Substitutions in a nanobody directed against a TumE family protein

The target was a toxin-antitoxin system TumE family protein from Thiothrix lacustris.

Target sequence: MAYNTMMKAKKLLDSKHAFDDGAIQQLVIWDLPKPVFGSQHHYKYSLYYGKNGERIVGYDNERGKGDHKHIHGQEYPYTFSGLDVLVRDFLDDVKRVKHER

Starting nanobody, numbered sequentially along the chain: QVQLVEYGGGSVQAGGYLRLSCVASGSTSNIFIMGWYRQAPGKERELVASILSSGLAYYADSVKGRFTISRDNAKNTVYLQMNSLKPEDTAVYYCAAFSSSPSGNTYWGQGTQVTVSS

All structures and binding effects described here were computed, not measured in a laboratory.

The I33→V + S101→T variant was predicted to bind less well than the starting design, which remained the reference. In CDR1, I33 had grazed target L12 and L83, whereas the shorter valine reached only L12. In CDR3, threonine kept a faint contact with target Y43 and added one with G82, while nanobody T106 lost its packing on target K10. Neither substitution could be blamed individually.

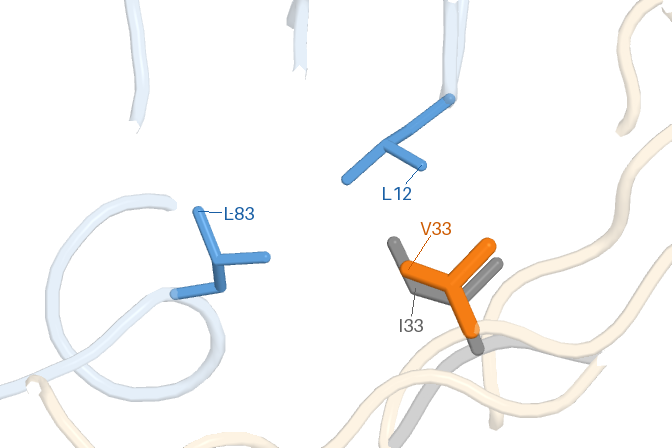
I33→V beside target L12 and L83, with the old side chain gray, the new one orange and target residues blue. The close-ups each come from a single predicted structure, whose polar contacts are dashed; the text goes by what most predictions agree on, which may be fewer bonds.

S100→W likely disfavored complex formation, according to the prediction. The small CDR3 serine had packed against target D84, and with tryptophan the model found no reliable binding arrangement. The indole may have been too bulky for this site.

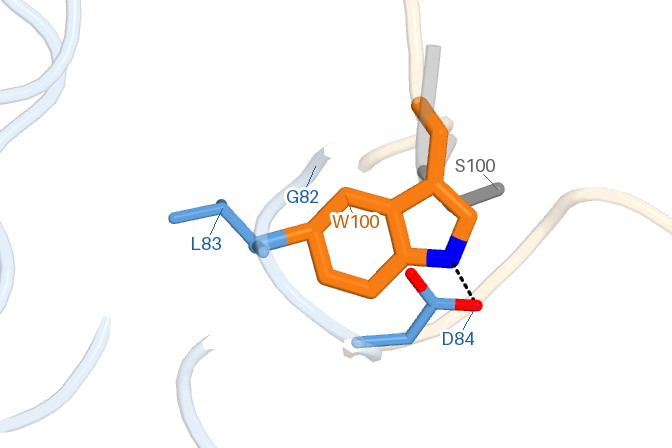
S100→W near target G82, L83 and D84.

For S50→R, the predicted result was much poorer binding. This CDR2 serine had donated or accepted a hydrogen bond at the backbone of target L12, and the arginine variant could not be placed with confidence. So close an approach to the main chain probably left little room for a long, charged residue.

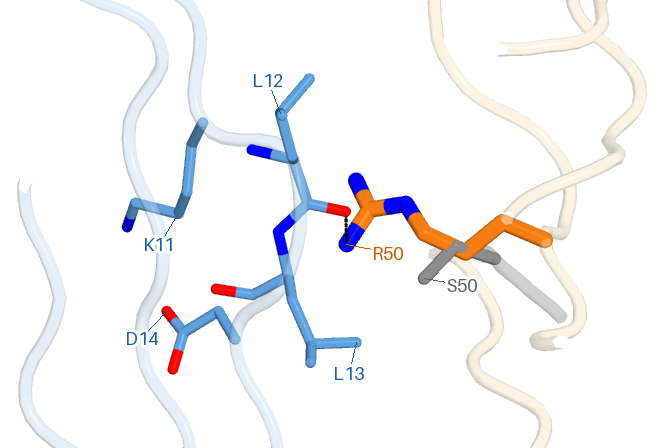
S50→R beside target K11, L12, L13 and D14.

The G104→S variant was expected to bind about as tightly as the reference and was not retained. Glycine in CDR3 had only brushed target Y43, while serine formed a backbone hydrogen bond to target H42. The extra bond brought no evident advantage.

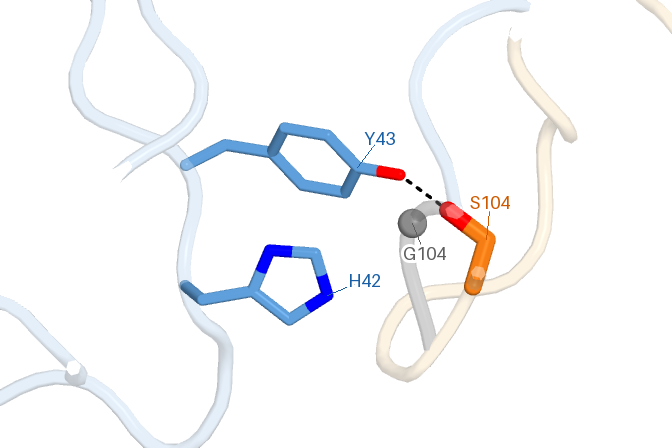
G104→S beside target H42 and Y43.

The S50→L + F98→H variant bound far more weakly in the prediction, and its position on the target was uncertain. Leucine removed the hydroxyl that had bonded to the backbone of target L12, and histidine put a more polar ring where F98 of CDR3 had packed on that same residue. Either change could have been responsible.

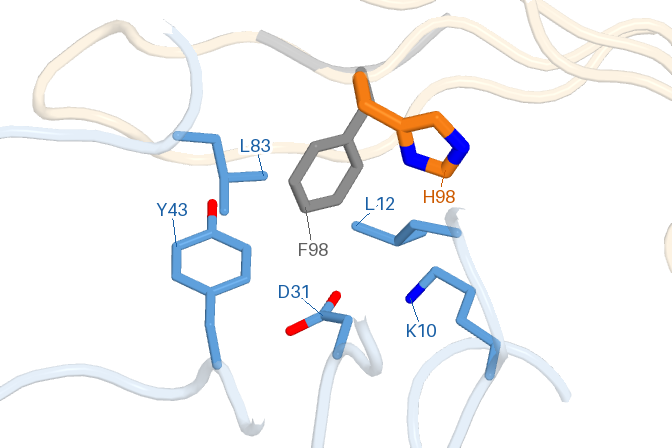
F98→H, overlaid on the earlier design's pose, near target K10, L12, D31, Y43 and L83.

Y58→I was predicted to disfavor complex formation strongly. The CDR2 tyrosine had lain against L13 and S15 of a target strand, and isoleucine yielded no dependable complex. A branched hydrocarbon apparently could not stand in for a residue offering both a flat ring and a hydroxyl.

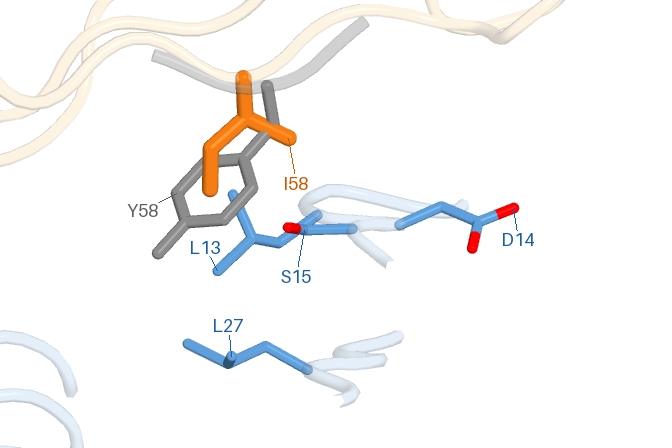
Y58→I near target L13, D14, S15 and L27.

The computed outcome of S50→I + T106→Y was much poorer binding, without a settled orientation. The serine hydroxyl that bonded to target L12 was again missing, and a large ring replaced the CDR3 threonine that had packed on target K10. The result was consistent with a need for serine at 50, although tyrosine may have contributed.

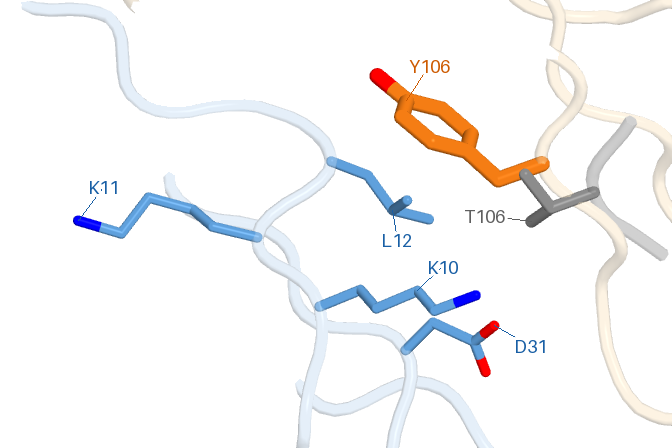
T106→Y near target K10, K11, L12 and D31.

On its own, F32→I was expected to bind less tightly than the reference. The CDR1 phenylalanine had covered L83, D84 and V87 on a target helix, whereas the isoleucine variant could not be positioned reliably. Hydrophobicity alone seemed insufficient, perhaps because spanning these residues took a broad ring.

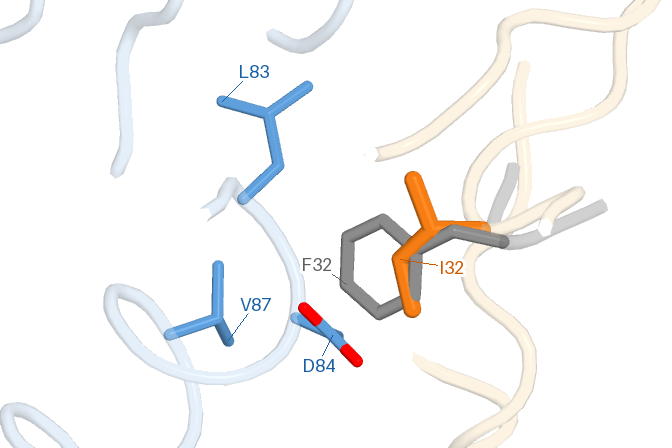
F32→I against target L83, D84 and V87.

The I33→M variant was also predicted to bind less well, and it gave no trustworthy arrangement. Isoleucine had made only glancing contact with target L12 and L83, which did little to explain the loss. Its branched shape may have helped support CDR1.

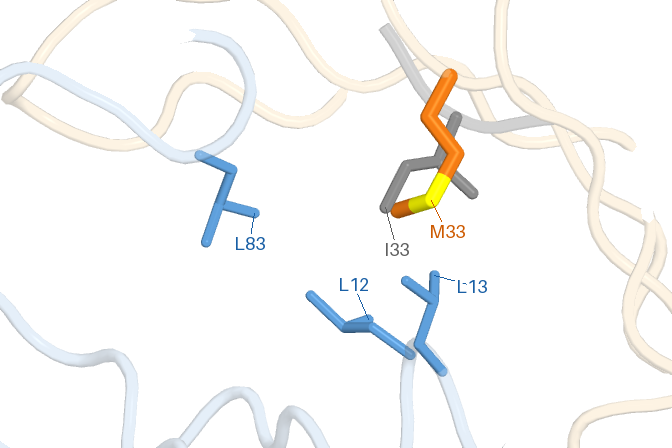
I33→M near target L12, L13 and L83.

L52→I + A57→T favored complex formation in the model, and this variant became the reference. Leucine had scarcely reached target V87, whereas isoleucine packed on L13. Alanine had lacked a steady partner, whereas threonine made a backbone hydrogen bond to target S15. Both CDR2 residues now engaged the same strand, which plausibly explained the gain, though their shares could not be separated.

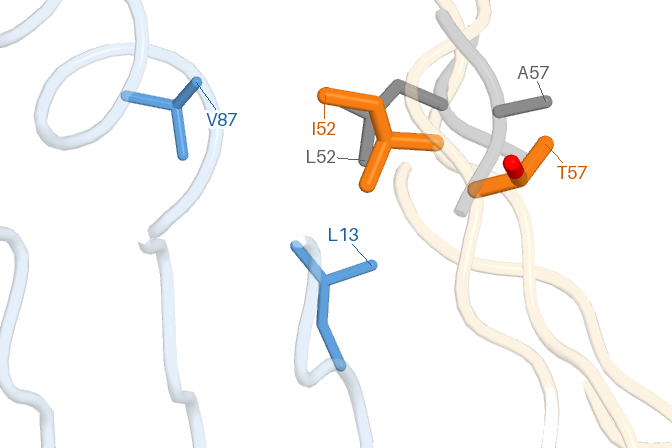
L52→I + A57→T with target L13 and V87.

For F32→L + I52→V, the prediction was much poorer binding and an unresolved complex. Leucine removed the ring from target L83, D84 and V87, while valine shortened the side chain that had packed on target L13. Both contacts may have suffered.

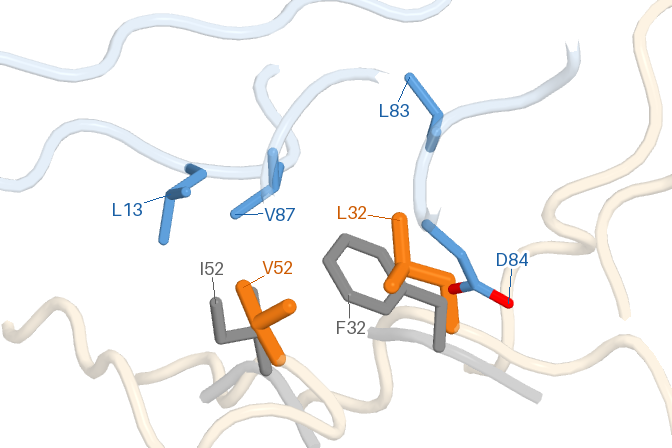
F32→L + I52→V near target L13, L83, D84 and V87.

The S50→V + L56→I variant was expected to bind far less tightly than the reference. Valine packed on target L13 but lacked serine's hydrogen bond to the L12 backbone. In CDR2, L56 had packed on target L27, whereas isoleucine only skimmed L13, S15, L27 and L91. Framework L47 also lost target K11 and L12, and nanobody F98 lost K10, suggesting that the pair loosened the fit along the strand.

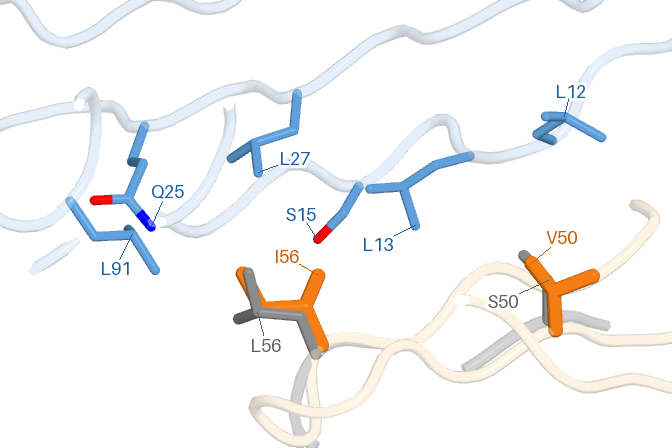
S50→V + L56→I among target L12, L13, S15, Q25, L27 and L91.

The S100→P variant was predicted to bind about equally well and was not kept. Proline preserved the main-chain hydrogen bond with target L83 and the packing on D84, and added packing on L83. Nanobody S101 gained a backbone hydrogen bond to target Y43, while P102 lost contact with target G82. Position 100 appeared to need compactness more than a hydroxyl.

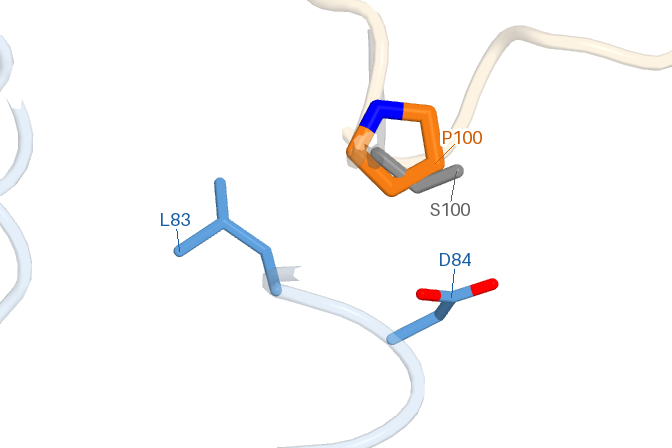
S100→P against target L83 and D84.

T106→G favored complex formation in the prediction and was carried forward. Threonine had hydrogen-bonded to target D31 in the reference, whereas glycine had no steady contact. Nanobody G104 gained a backbone hydrogen bond to target Y43, S99 lost one, and F98 stopped packing on target K10. These exchanges did not clearly explain the gain, though a more flexible CDR3 may have settled differently.

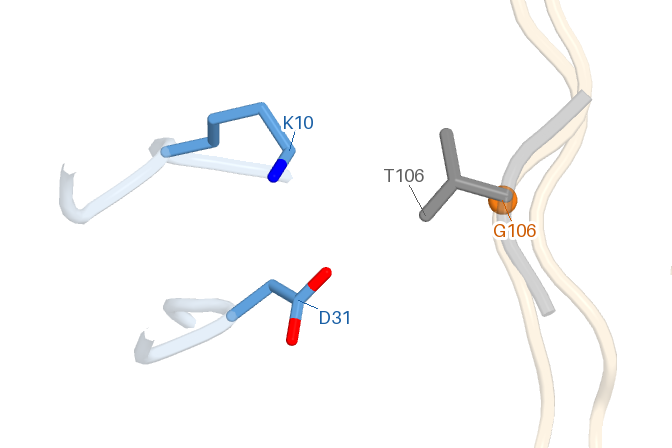
T106→G near target K10 and D31.

The modelled result of Y58→R was much poorer binding, with no credible placement on the target. Tyrosine had by now been packing on target K11 and D14. Arginine might have paired with the aspartate, but its length and a positive charge near the lysine may have counted against it.

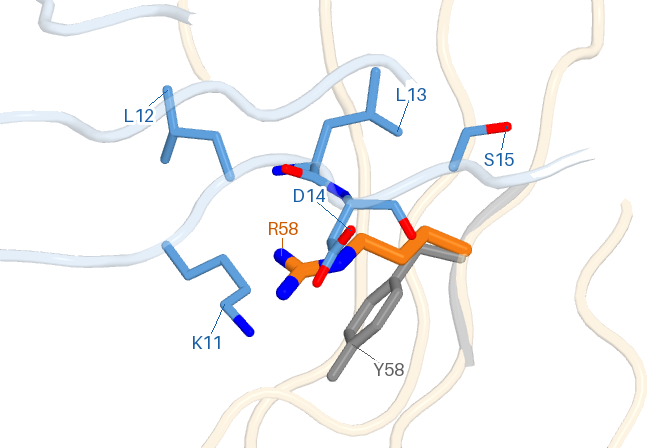
Y58→R, overlaid on the earlier design's pose, beside target K11 through S15.

On its own, F32→Y was expected to bind as tightly as the reference, which stayed in place. Tyrosine kept the packing on target L83, D84 and V87, and nanobody S99 regained its backbone hydrogen bond to target Y43. Set beside the aliphatic replacements, this suggested that the aromatic ring was the important feature.

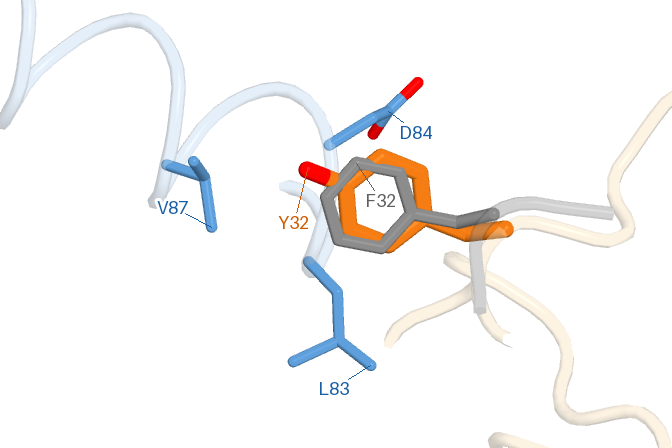
F32→Y against target L83, D84 and V87.

The Y58→S variant was predicted to bind better and became the reference. Where tyrosine had rested on target K11 and D14, serine packed on L13, D14 and S15 and hydrogen-bonded to the D14 backbone. Nanobody L56 gained packing on target L13 and S15, and F98 recovered K10, although L47 lost L12 and G104 lost its backbone bonds to H42 and Y43. A short hydroxyl side chain probably let CDR2 sit closer to the strand, a fit that neither isoleucine nor arginine could offer.

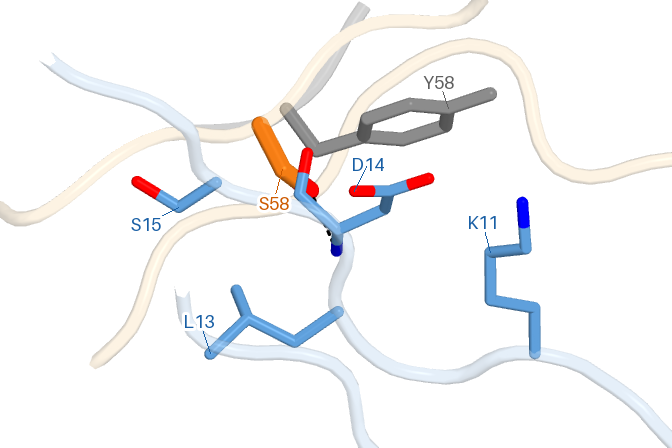
Y58→S beside target K11, L13, D14 and S15.

F98→V + S103→F left complex formation essentially unaffected in the model and was not adopted. F98 had packed on target K10 and L12, whereas valine packed on L12 and Y43, and framework Y37 took up contact with K10. At CDR3 position 103, serine had lacked a steady partner and phenylalanine merely brushed target Q40. In this combination, a ring at 98 seemed dispensable.

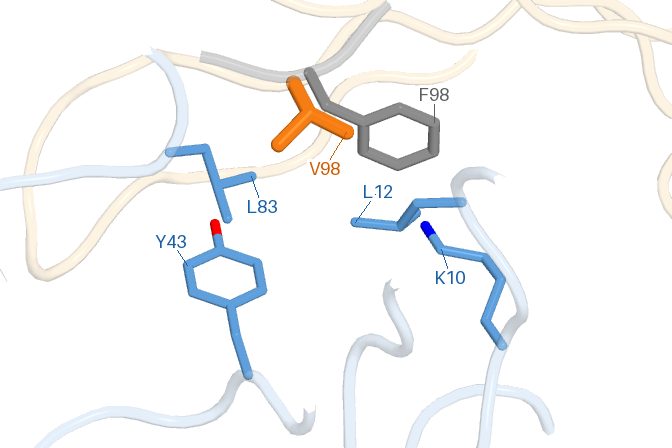
F98→V near target K10, L12, Y43 and L83.

For the reversion G106→T, predicted binding was about the same, so glycine stayed. Threonine packed on target K10, where glycine had made no steady contact. The earlier advantage of glycine therefore seemed to depend on context, since position 58 had changed in the meantime.

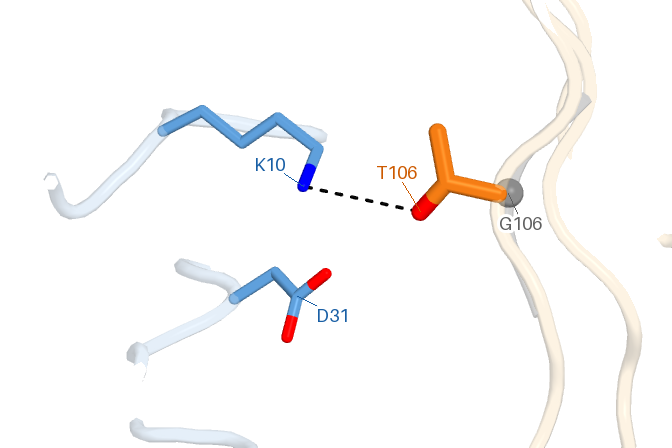
G106→T near target K10 and D31.

The best design carried L52→I + A57→T + Y58→S + T106→G. It was predicted to bind far better than the starting nanobody, through a confidently modelled interface.

Final sequence: QVQLVEYGGGSVQAGGYLRLSCVASGSTSNIFIMGWYRQAPGKERELVASIISSGLTSYADSVKGRFTISRDNAKNTVYLQMNSLKPEDTAVYYCAAFSSSPSGNGYWGQGTQVTVSS

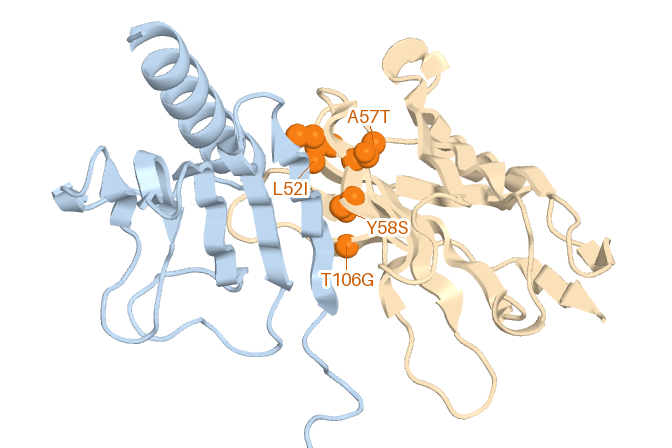
The final complex, with the target pale blue, the nanobody pale orange and side chains that differ from the start as orange spheres.

The predictions favored a binder that lay closely along the target strand from K10 to S15. Small hydroxyl side chains at nanobody positions 50 and 58 bonded to the backbone of target L12 and D14, supported by Y37 at K11 and a backbone bond from T57 to S15. Hydrophobic I33, I52, L56 and F98 covered target L12, L13 and L27, while framework L47 and W108 packed on K11 and K10. On the neighboring target helix, L83, D84 and V87 were best served by an aromatic residue at nanobody position 32 and a compact serine or proline at 100.

The predictions argued against replacing S50, since every variant that did so fared much worse, although only arginine was tested alone. They also disfavored aliphatic residues at 32, methionine at 33, isoleucine or arginine at 58, and tryptophan at 100. Added contacts from CDR3 positions 103 to 106 brought no clear predicted benefit.